Biochemist: The target is the sensory transduction protein regX3, from Bacillota: MEEQNANHSWINNDPLTIVETEFLHFCLEYRLVEVAGQEIELTAKEFDILALLILNPHRVFTYEMIMDIVWNEECNKYSRKAINNHISNLRKKLKTIPEMPDYIKSVHSVGYKFEM

The starting nanobody, numbered sequentially, is: QVQLQESGGGLVQPGGSLRLSCAASGFTFSRFSMYWVRQAPEKGLEWVSTIFRFGNKAYYKDSVKGRFTVSRDNAKNTLYLQMNSLKPEDAAQYYCAKNPGDGGISIVRSVEELYRGQGTQVTVSS

Co-folded model of the target and the binder:
């Protein structure tokens, strides 16, 4: 993410990091997600997980990588459950229409990826 | 091939209005978010406005919010920018733009990556 609210008013906040698929519109700078024209309200962790995956399509992120990047924490015995719960909630929130694909794929025992 | 043809530029006094149009062809217009970007002399490209492909949301650079209105007519494959209360700092070459993708996943990280038309000149002088 940007330097955690950088504290500098000169930082450009133009919405220029955009990912689009057939159903999904994602904008990093505005922390905005829409599915088929409906804005989806995500928690901070849900958005950060989605941003990590969608900005790096097809790349597998391990549970350890997700904990490090999104939580800035070392992976422990509770980390997989926490990640799985956030992913589960994220998937439910994105499924606003029947046609919405499940872009977030589980890689069993490894982690997650964003895949078309 | 993808074509974006801007029109409607011209010379206007401060406080005046112009309406820009952009005729699009060579792609399924209704499936793409559309953008207005501009470039003043000796400056880089600057994002001005975005309108989402679903037509439900539009966003504006802070300096033009309240004065500019972006709209689209998917039946006519046309993007518009209504510019009111024009200021000298709005003078620029204005470009209609789209992400370069073809309908799969499309990632844009800077305004320079957008596909642009030839532009139309807006001049504001008293």
């Amino acid at each position: 993410m940007e330097e955690q609210n950088a504290n500098h008013s000169w930082i450009n906040n133009d919405p220029l990091t955009i990912v689009e698929t057939e159903f999904l519109h994602f904008c990093l700078e505005y922390r905005l997600v829409e599915v088929a024209g409906q804005e989806i309200e995500l928690t901070a962790k849900e958005f950060d997980i989605l941003a990590l995956l969608i900005l790096n399509p097809h790349r597998v992120f391990t549970y350890e990588m997700i904990m490090d990047i999104v939580w800035n924490e070392e992976c422990n015995k509770y980390s997989r459950k926490a990640i799985n719960n956030h992913i589960s909630n994220l998937r439910k929130k994105l499924k606003t229409i029947p046609e919405m694909p499940d872009y977030i794929k589980s890689v069993h025992s490894v982690g997650y990826k964003f895949e078309m | 091939q993808v074509q974006l043809q801007e029109s409607g530029g011209g010379l206007v006094q401060p406080g005046g209005s112009l309406r820009l149009s952009c005729a699009a062809s060579g792609f399924t217009f209704s499936r793409f978010s559309m953008y207005w970007v501009r470039q003043a002399p000796e400056k880089g490209l600057e994002w001005v406005s975005t309108i989402f492909r679903f037509g439900n949301k539009a966003y504006y650079k802070d300096s033009v919010k309240g004065r500019f209105t972006v709209s689209r007519d998917n039946a006519k494959n046309t993007l518009y920018l209504q510019m009111n209360s024009l200021k000298p700092e709005d003078a620029a070459q204005y470009y209609c733009a789209k992400n370069p993708g073809d309908g799969g996943i499309s990632i844009v990280r800077s305004v320079e990556e957008l596909y642009r038309g030839q532009g139309t000149q807006v001049t504001v002088s008293s």

Structural biologist: All structures and binding outcomes here are predictions, with no measurements behind them.

Biochemist: What does p.Phe54Tyr do in CDR2?

Structural biologist: Predicted binding is essentially unchanged, so the starting design remains the current lead. Either ring rests against target Ala36 and Gly37, and the hydroxyl apparently adds little.

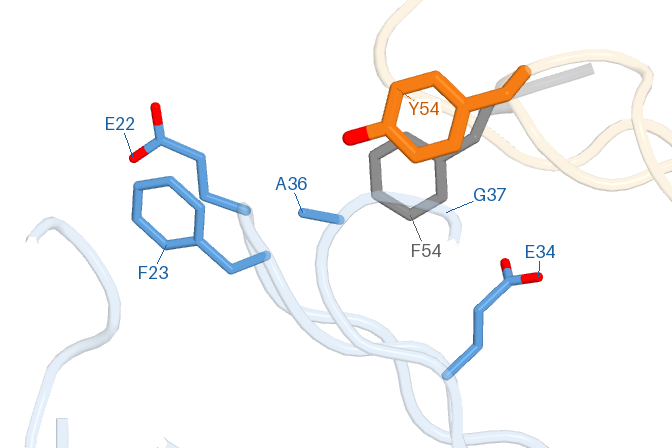
Edit p.Phe54Tyr near target Ala36 and Gly37, with the old side chain gray, the new orange and target residues blue. Here and below, any dashes link polar atoms that lie close in one sampled model; the text counts only contacts that most of the models share.

Biochemist: And p.Arg53Ser/p.Ile107Tyr?

Structural biologist: That design comes out behind in the prediction. Arg53 originally hydrogen-bonds to the backbone of target Thr21 and Glu22, while CDR3's Ile107 nestles against target Val19, Leu55 and Pro57. The variant cannot be placed reliably. Tyrosine may be too bulky, but neither edit is isolated.

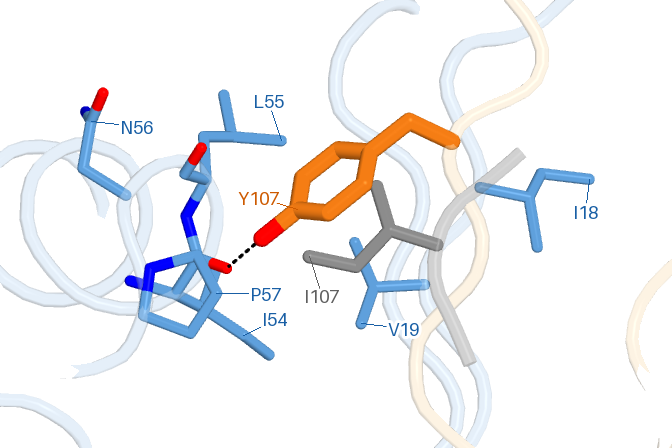
Edit p.Ile107Tyr beside target Val19, Leu55 and Pro57.

Biochemist: What about p.Arg53Gln?

Structural biologist: Predicted affinity holds about level. Glutamine loses those backbone hydrogen bonds and only grazes target Glu22, suggesting they contribute little.

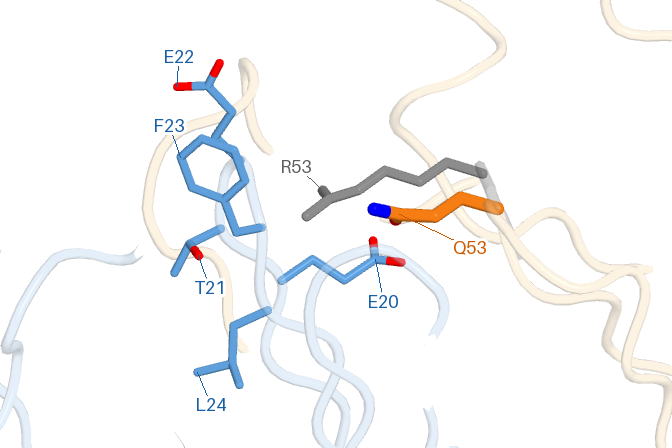
Edit p.Arg53Gln near target Thr21 and Glu22.

Biochemist: How does p.Arg31Asn/p.Arg109Thr fare?

Structural biologist: It roughly ties in the prediction and is not kept. CDR1's Arg31 gives up a salt bridge to target Glu22, and CDR3's Arg109 a hydrogen bond to the target's Leu55 backbone. Neither replacement finds a lasting partner, but the nanobody sits differently, which may mask the losses.

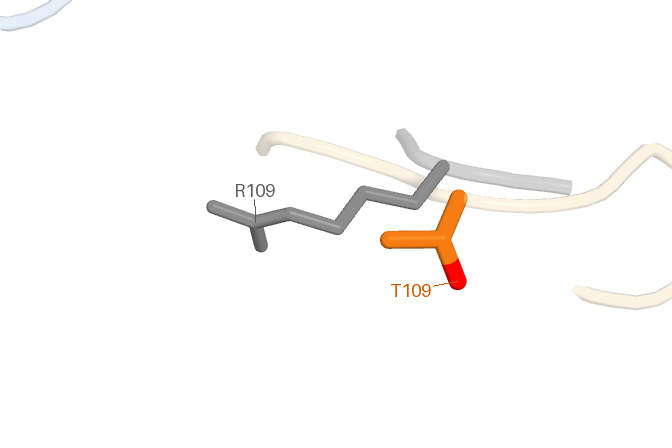
Edit p.Arg109Thr, with the old binder laid onto the new pose.

Biochemist: And p.Asn99Arg in CDR3?

Structural biologist: It is predicted to impair binding. Asn99 hydrogen-bonds to target Glu20, whereas the arginine design has no dependable pose. The charge looks complementary, but the longer side chain may not fit.

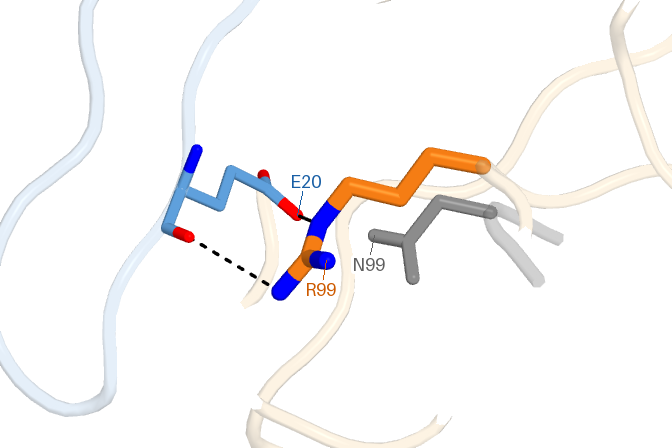
Edit p.Asn99Arg beside target Glu20.

Biochemist: What happens with p.Arg53Gly?

Structural biologist: The prediction hardly moves, and the current lead stands. Glycine keeps none of arginine's contacts, so that side chain seems dispensable here. This points toward Tyr107 as the problem in the earlier pair.

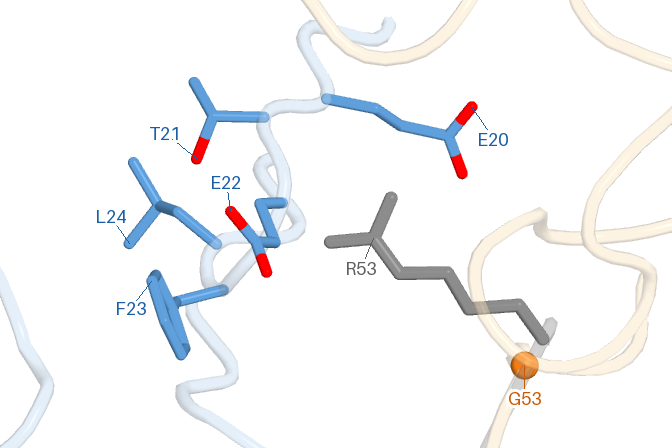
Edit p.Arg53Gly near target Thr21 and Glu22.

Biochemist: And p.Ser33Glu in CDR1?

Structural biologist: By the model, it is far less likely to bind. Serine hydrogen-bonds to target Glu20; with glutamate, no convincing arrangement emerges. A larger, negative side chain beside that carboxylate plausibly brings crowding and repulsion.

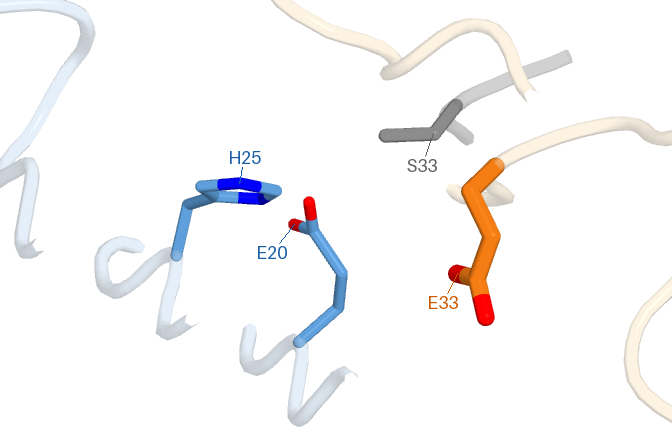
Edit p.Ser33Glu beside target Glu20 and His25.

Biochemist: What does p.Phe52Leu do in CDR2?

Structural biologist: It comes out ahead in the prediction and becomes the current lead. Phenylalanine touches target His25, Leu32 and Glu34; leucine keeps only His25, while binder Arg53 gains a hydrogen bond to the target's Leu24 backbone. The smaller hydrophobic group may let the loop settle better against these strands.

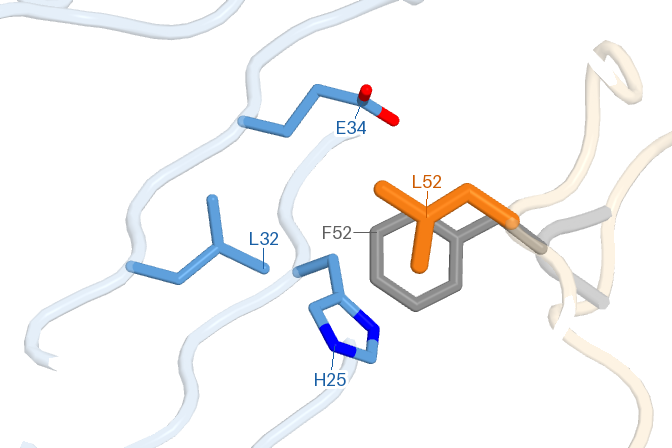
Edit p.Phe52Leu near target His25, Leu32 and Glu34.

Biochemist: How about p.Ser33Ala/p.Arg109Val?

Structural biologist: Predicted affinity is lower. In the current lead, Ser33 hydrogen-bonds to target Glu20 and His25, which alanine merely brushes. Val109 loses the bond to target Leu55 and skims Leu16 and Thr17. Either loss could be responsible, and binder Tyr35 newly meeting target Ile18 does not compensate.

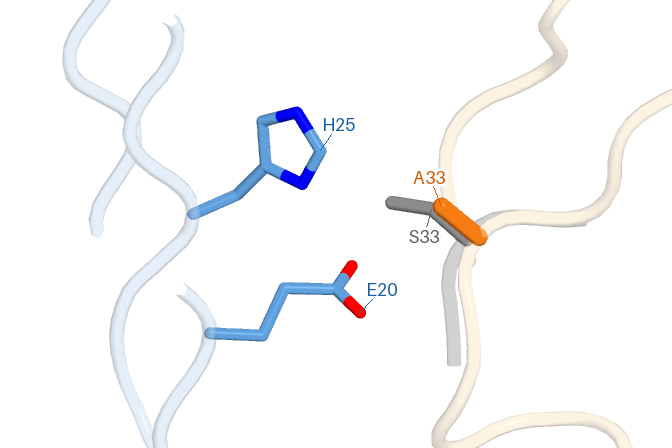
Edit p.Ser33Ala beside target Glu20 and His25.

Biochemist: And p.Asn56Asp in CDR2?

Structural biologist: This is a better predicted binder, and it takes over as the current lead. The hydrogen bond to the target's Gly37 backbone disappears, and aspartate sits near the similarly charged target Glu34. Binder Lys57 gains a salt bridge to Glu34, which might offset the repulsion, but the contacts do not fully explain the gain.

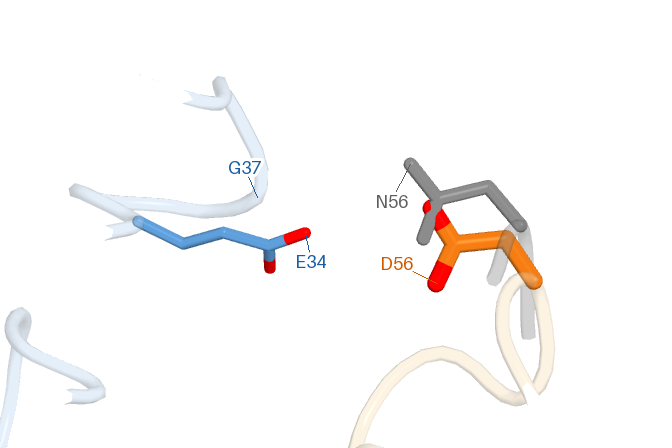
Edit p.Asn56Asp near target Glu34 and Gly37.

Biochemist: What about p.Val111Trp in CDR3?

Structural biologist: It falls behind in the prediction. Valine touches target Leu16, and tryptophan also reaches Pro15 and Ile18. Despite further new packing elsewhere, binder Trp47 loses target Leu16, and binder Arg53 its bond to target Thr21. The large ring may displace well-seated neighbours.

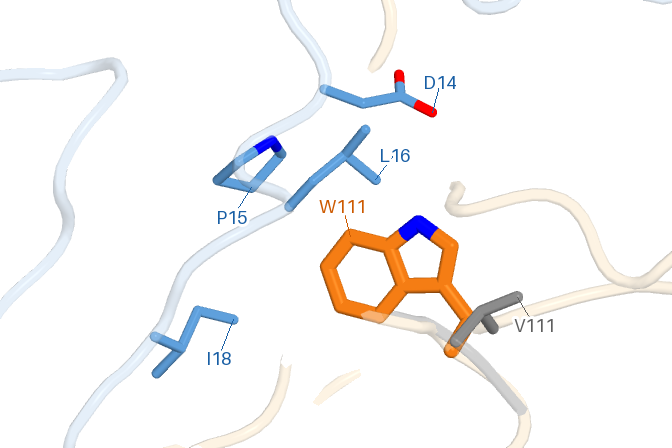
Edit p.Val111Trp near target Pro15, Leu16 and Ile18.

Biochemist: How does p.Ser106Asn/p.Val108Ile fare?

Structural biologist: Predicted affinity is higher, and both edits join the current lead. These CDR3 positions keep their backbone pairing with target Glu20 and Ile18, respectively, and isoleucine adds side-chain packing against Ile18. Binder Ile105 trades target Val19 for Glu115, and binder Asn99 releases Glu20. The extra hydrophobic contact may help, though neither edit can be credited alone.

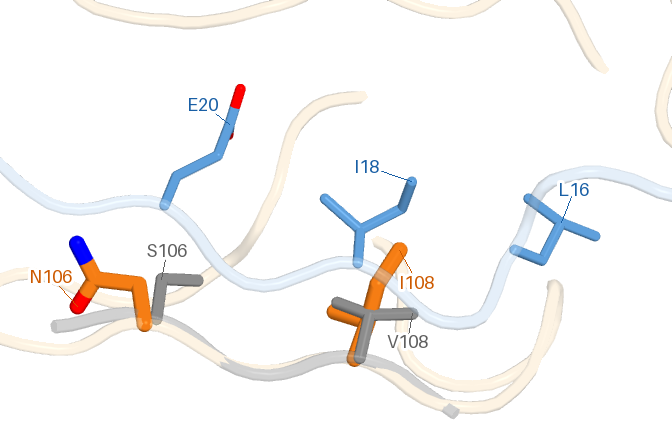
Edits p.Ser106Asn/p.Val108Ile alongside target Leu16, Ile18 and Glu20.

Biochemist: And p.Arg109Thr by itself?

Structural biologist: It is predicted to impair binding severely. Threonine only skims target Leu16 and Thr17, apparently too short to replace arginine's bond to the Leu55 backbone. Its earlier tolerance came with another edit and a different pose, so arginine's value seems to depend on context.

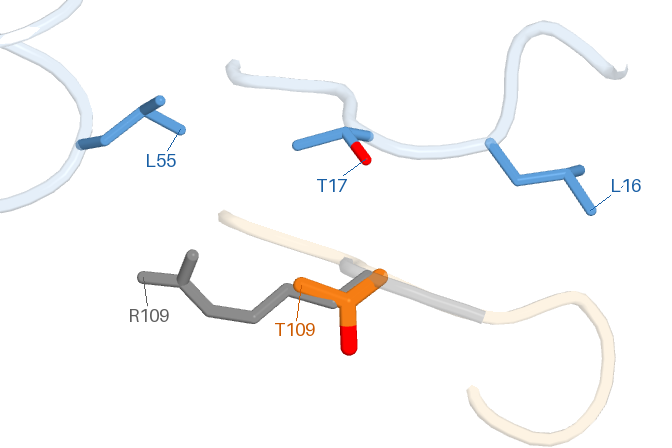
Edit p.Arg109Thr near target Leu16, Thr17 and Leu55.

Biochemist: What happens with p.Tyr35Asn/p.Asn106Ser?

Structural biologist: The design comes out far behind in the prediction. CDR1's Tyr35 lies against target Leu16, a contact asparagine loses. Ser106 keeps the backbone pairing with target Glu20, and binder Ser33 and Asn99 gain bonds there. However, binder Ile105 and Ile108 lose packing against target Glu115 and Ile18, and binder Ser110 its backbone bond to Leu16. Since earlier leads carry Ser106, I suspect the missing ring, though it is not isolated.

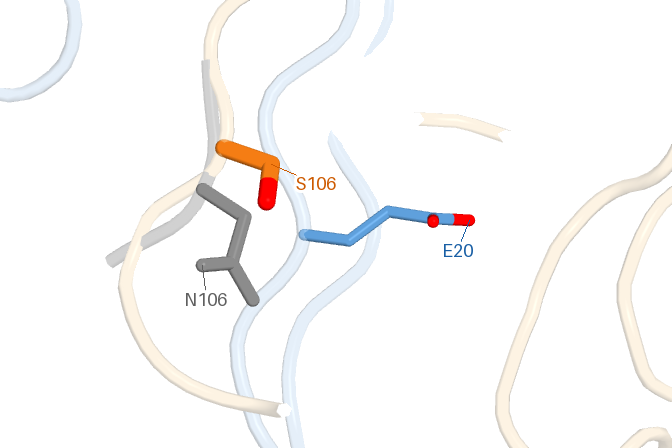
Edit p.Asn106Ser beside target Glu20.

Biochemist: And p.Phe54Asp?

Structural biologist: Predicted affinity is much lower. The ring covers target Ala36 and Gly37, whereas aspartate scarcely reaches Gly37. Given that tyrosine is tolerated, this loop probably prefers a broad aromatic face to a small charged group.

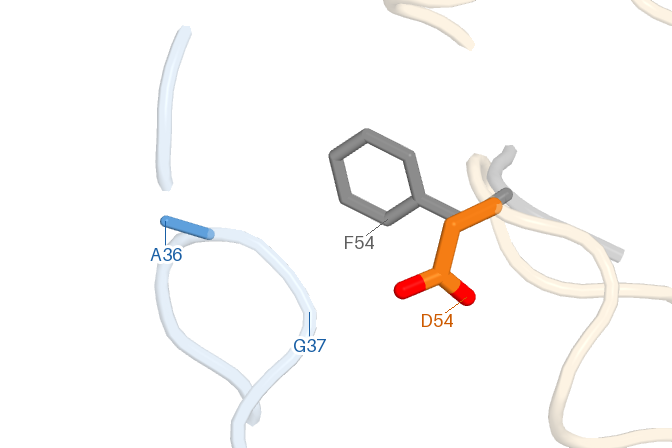
Edit p.Phe54Asp near target Ala36 and Gly37.

Biochemist: What does p.Ser33Asn do?

Structural biologist: It gives a far poorer predicted binder. Serine bonds to target Glu20 and His25, but the asparagine design has no trustworthy placement. As asparagine is neutral and can hydrogen-bond, size is the likely obstacle.

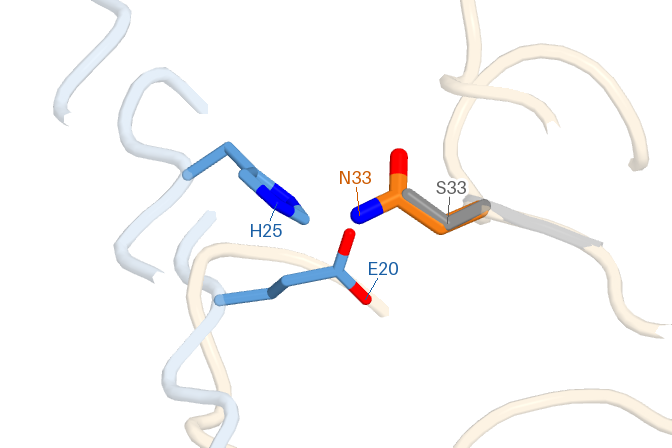
Edit p.Ser33Asn, laid onto the earlier design's pose, near target Glu20 and His25.

Biochemist: And p.Ser33Pro/p.Ile107Pro?

Structural biologist: Binding is much less likely, by the model. In the current lead, Ser33 bonds to target Glu20 and His25, and Ile107 rests on target Val19 and Pro57; the variant's pose is uncertain. Proline lacks a backbone NH and restricts the chain, so either edit could distort its loop.

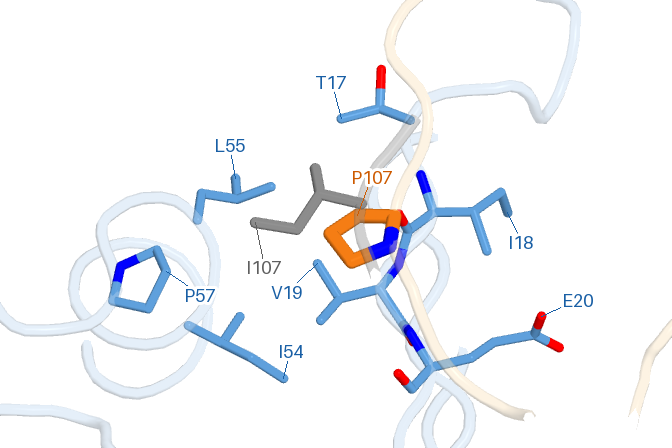
Edit p.Ile107Pro, laid onto the earlier design's pose, near target Val19 and Pro57.

Biochemist: Which design is best overall?

Structural biologist: The one carrying p.Phe52Leu/p.Asn56Asp/p.Ser106Asn/p.Val108Ile, a far better predicted binder than the start: QVQLQESGGGLVQPGGSLRLSCAASGFTFSRFSMYWVRQAPEKGLEWVSTILRFGDKAYYKDSVKGRFTVSRDNAKNTLYLQMNSLKPEDAAQYYCAKNPGDGGINIIRSVEELYRGQGTQVTVSS

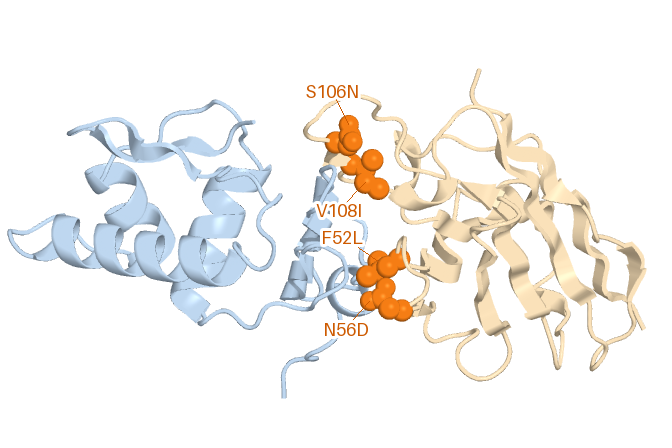
The final complex, with the target pale blue, the binder pale orange and side chains differing from the start as orange spheres.

Biochemist: So what does this target want from a binder?

Structural biologist: The predictions favor a CDR3 whose positions 106, 108 and 110 pair backbone to backbone with target Glu20, Ile18 and Leu16. Aliphatic side chains at binder positions 105, 107, 108 and 111 supply packing, while Arg109 reaches the target's Leu55 backbone.

Elsewhere on the binder, they favor a small hydrogen-bonding serine at 33, leucine at 52, and an aromatic ring at 54 and probably 35. Aspartate at 56 is preferred for unclear reasons, and 53 is permissive in the starting design. Binder Trp47 and Tyr59 also pack, and Arg31, Lys57 and Lys61 pair with target Glu22, Glu39 and Asp14, though none of these is varied alone.

The predictions argue against replacing Ser33, putting aspartate at 54, shortening Arg109 in this pose, or adding bulk at 99, 111 and possibly 107.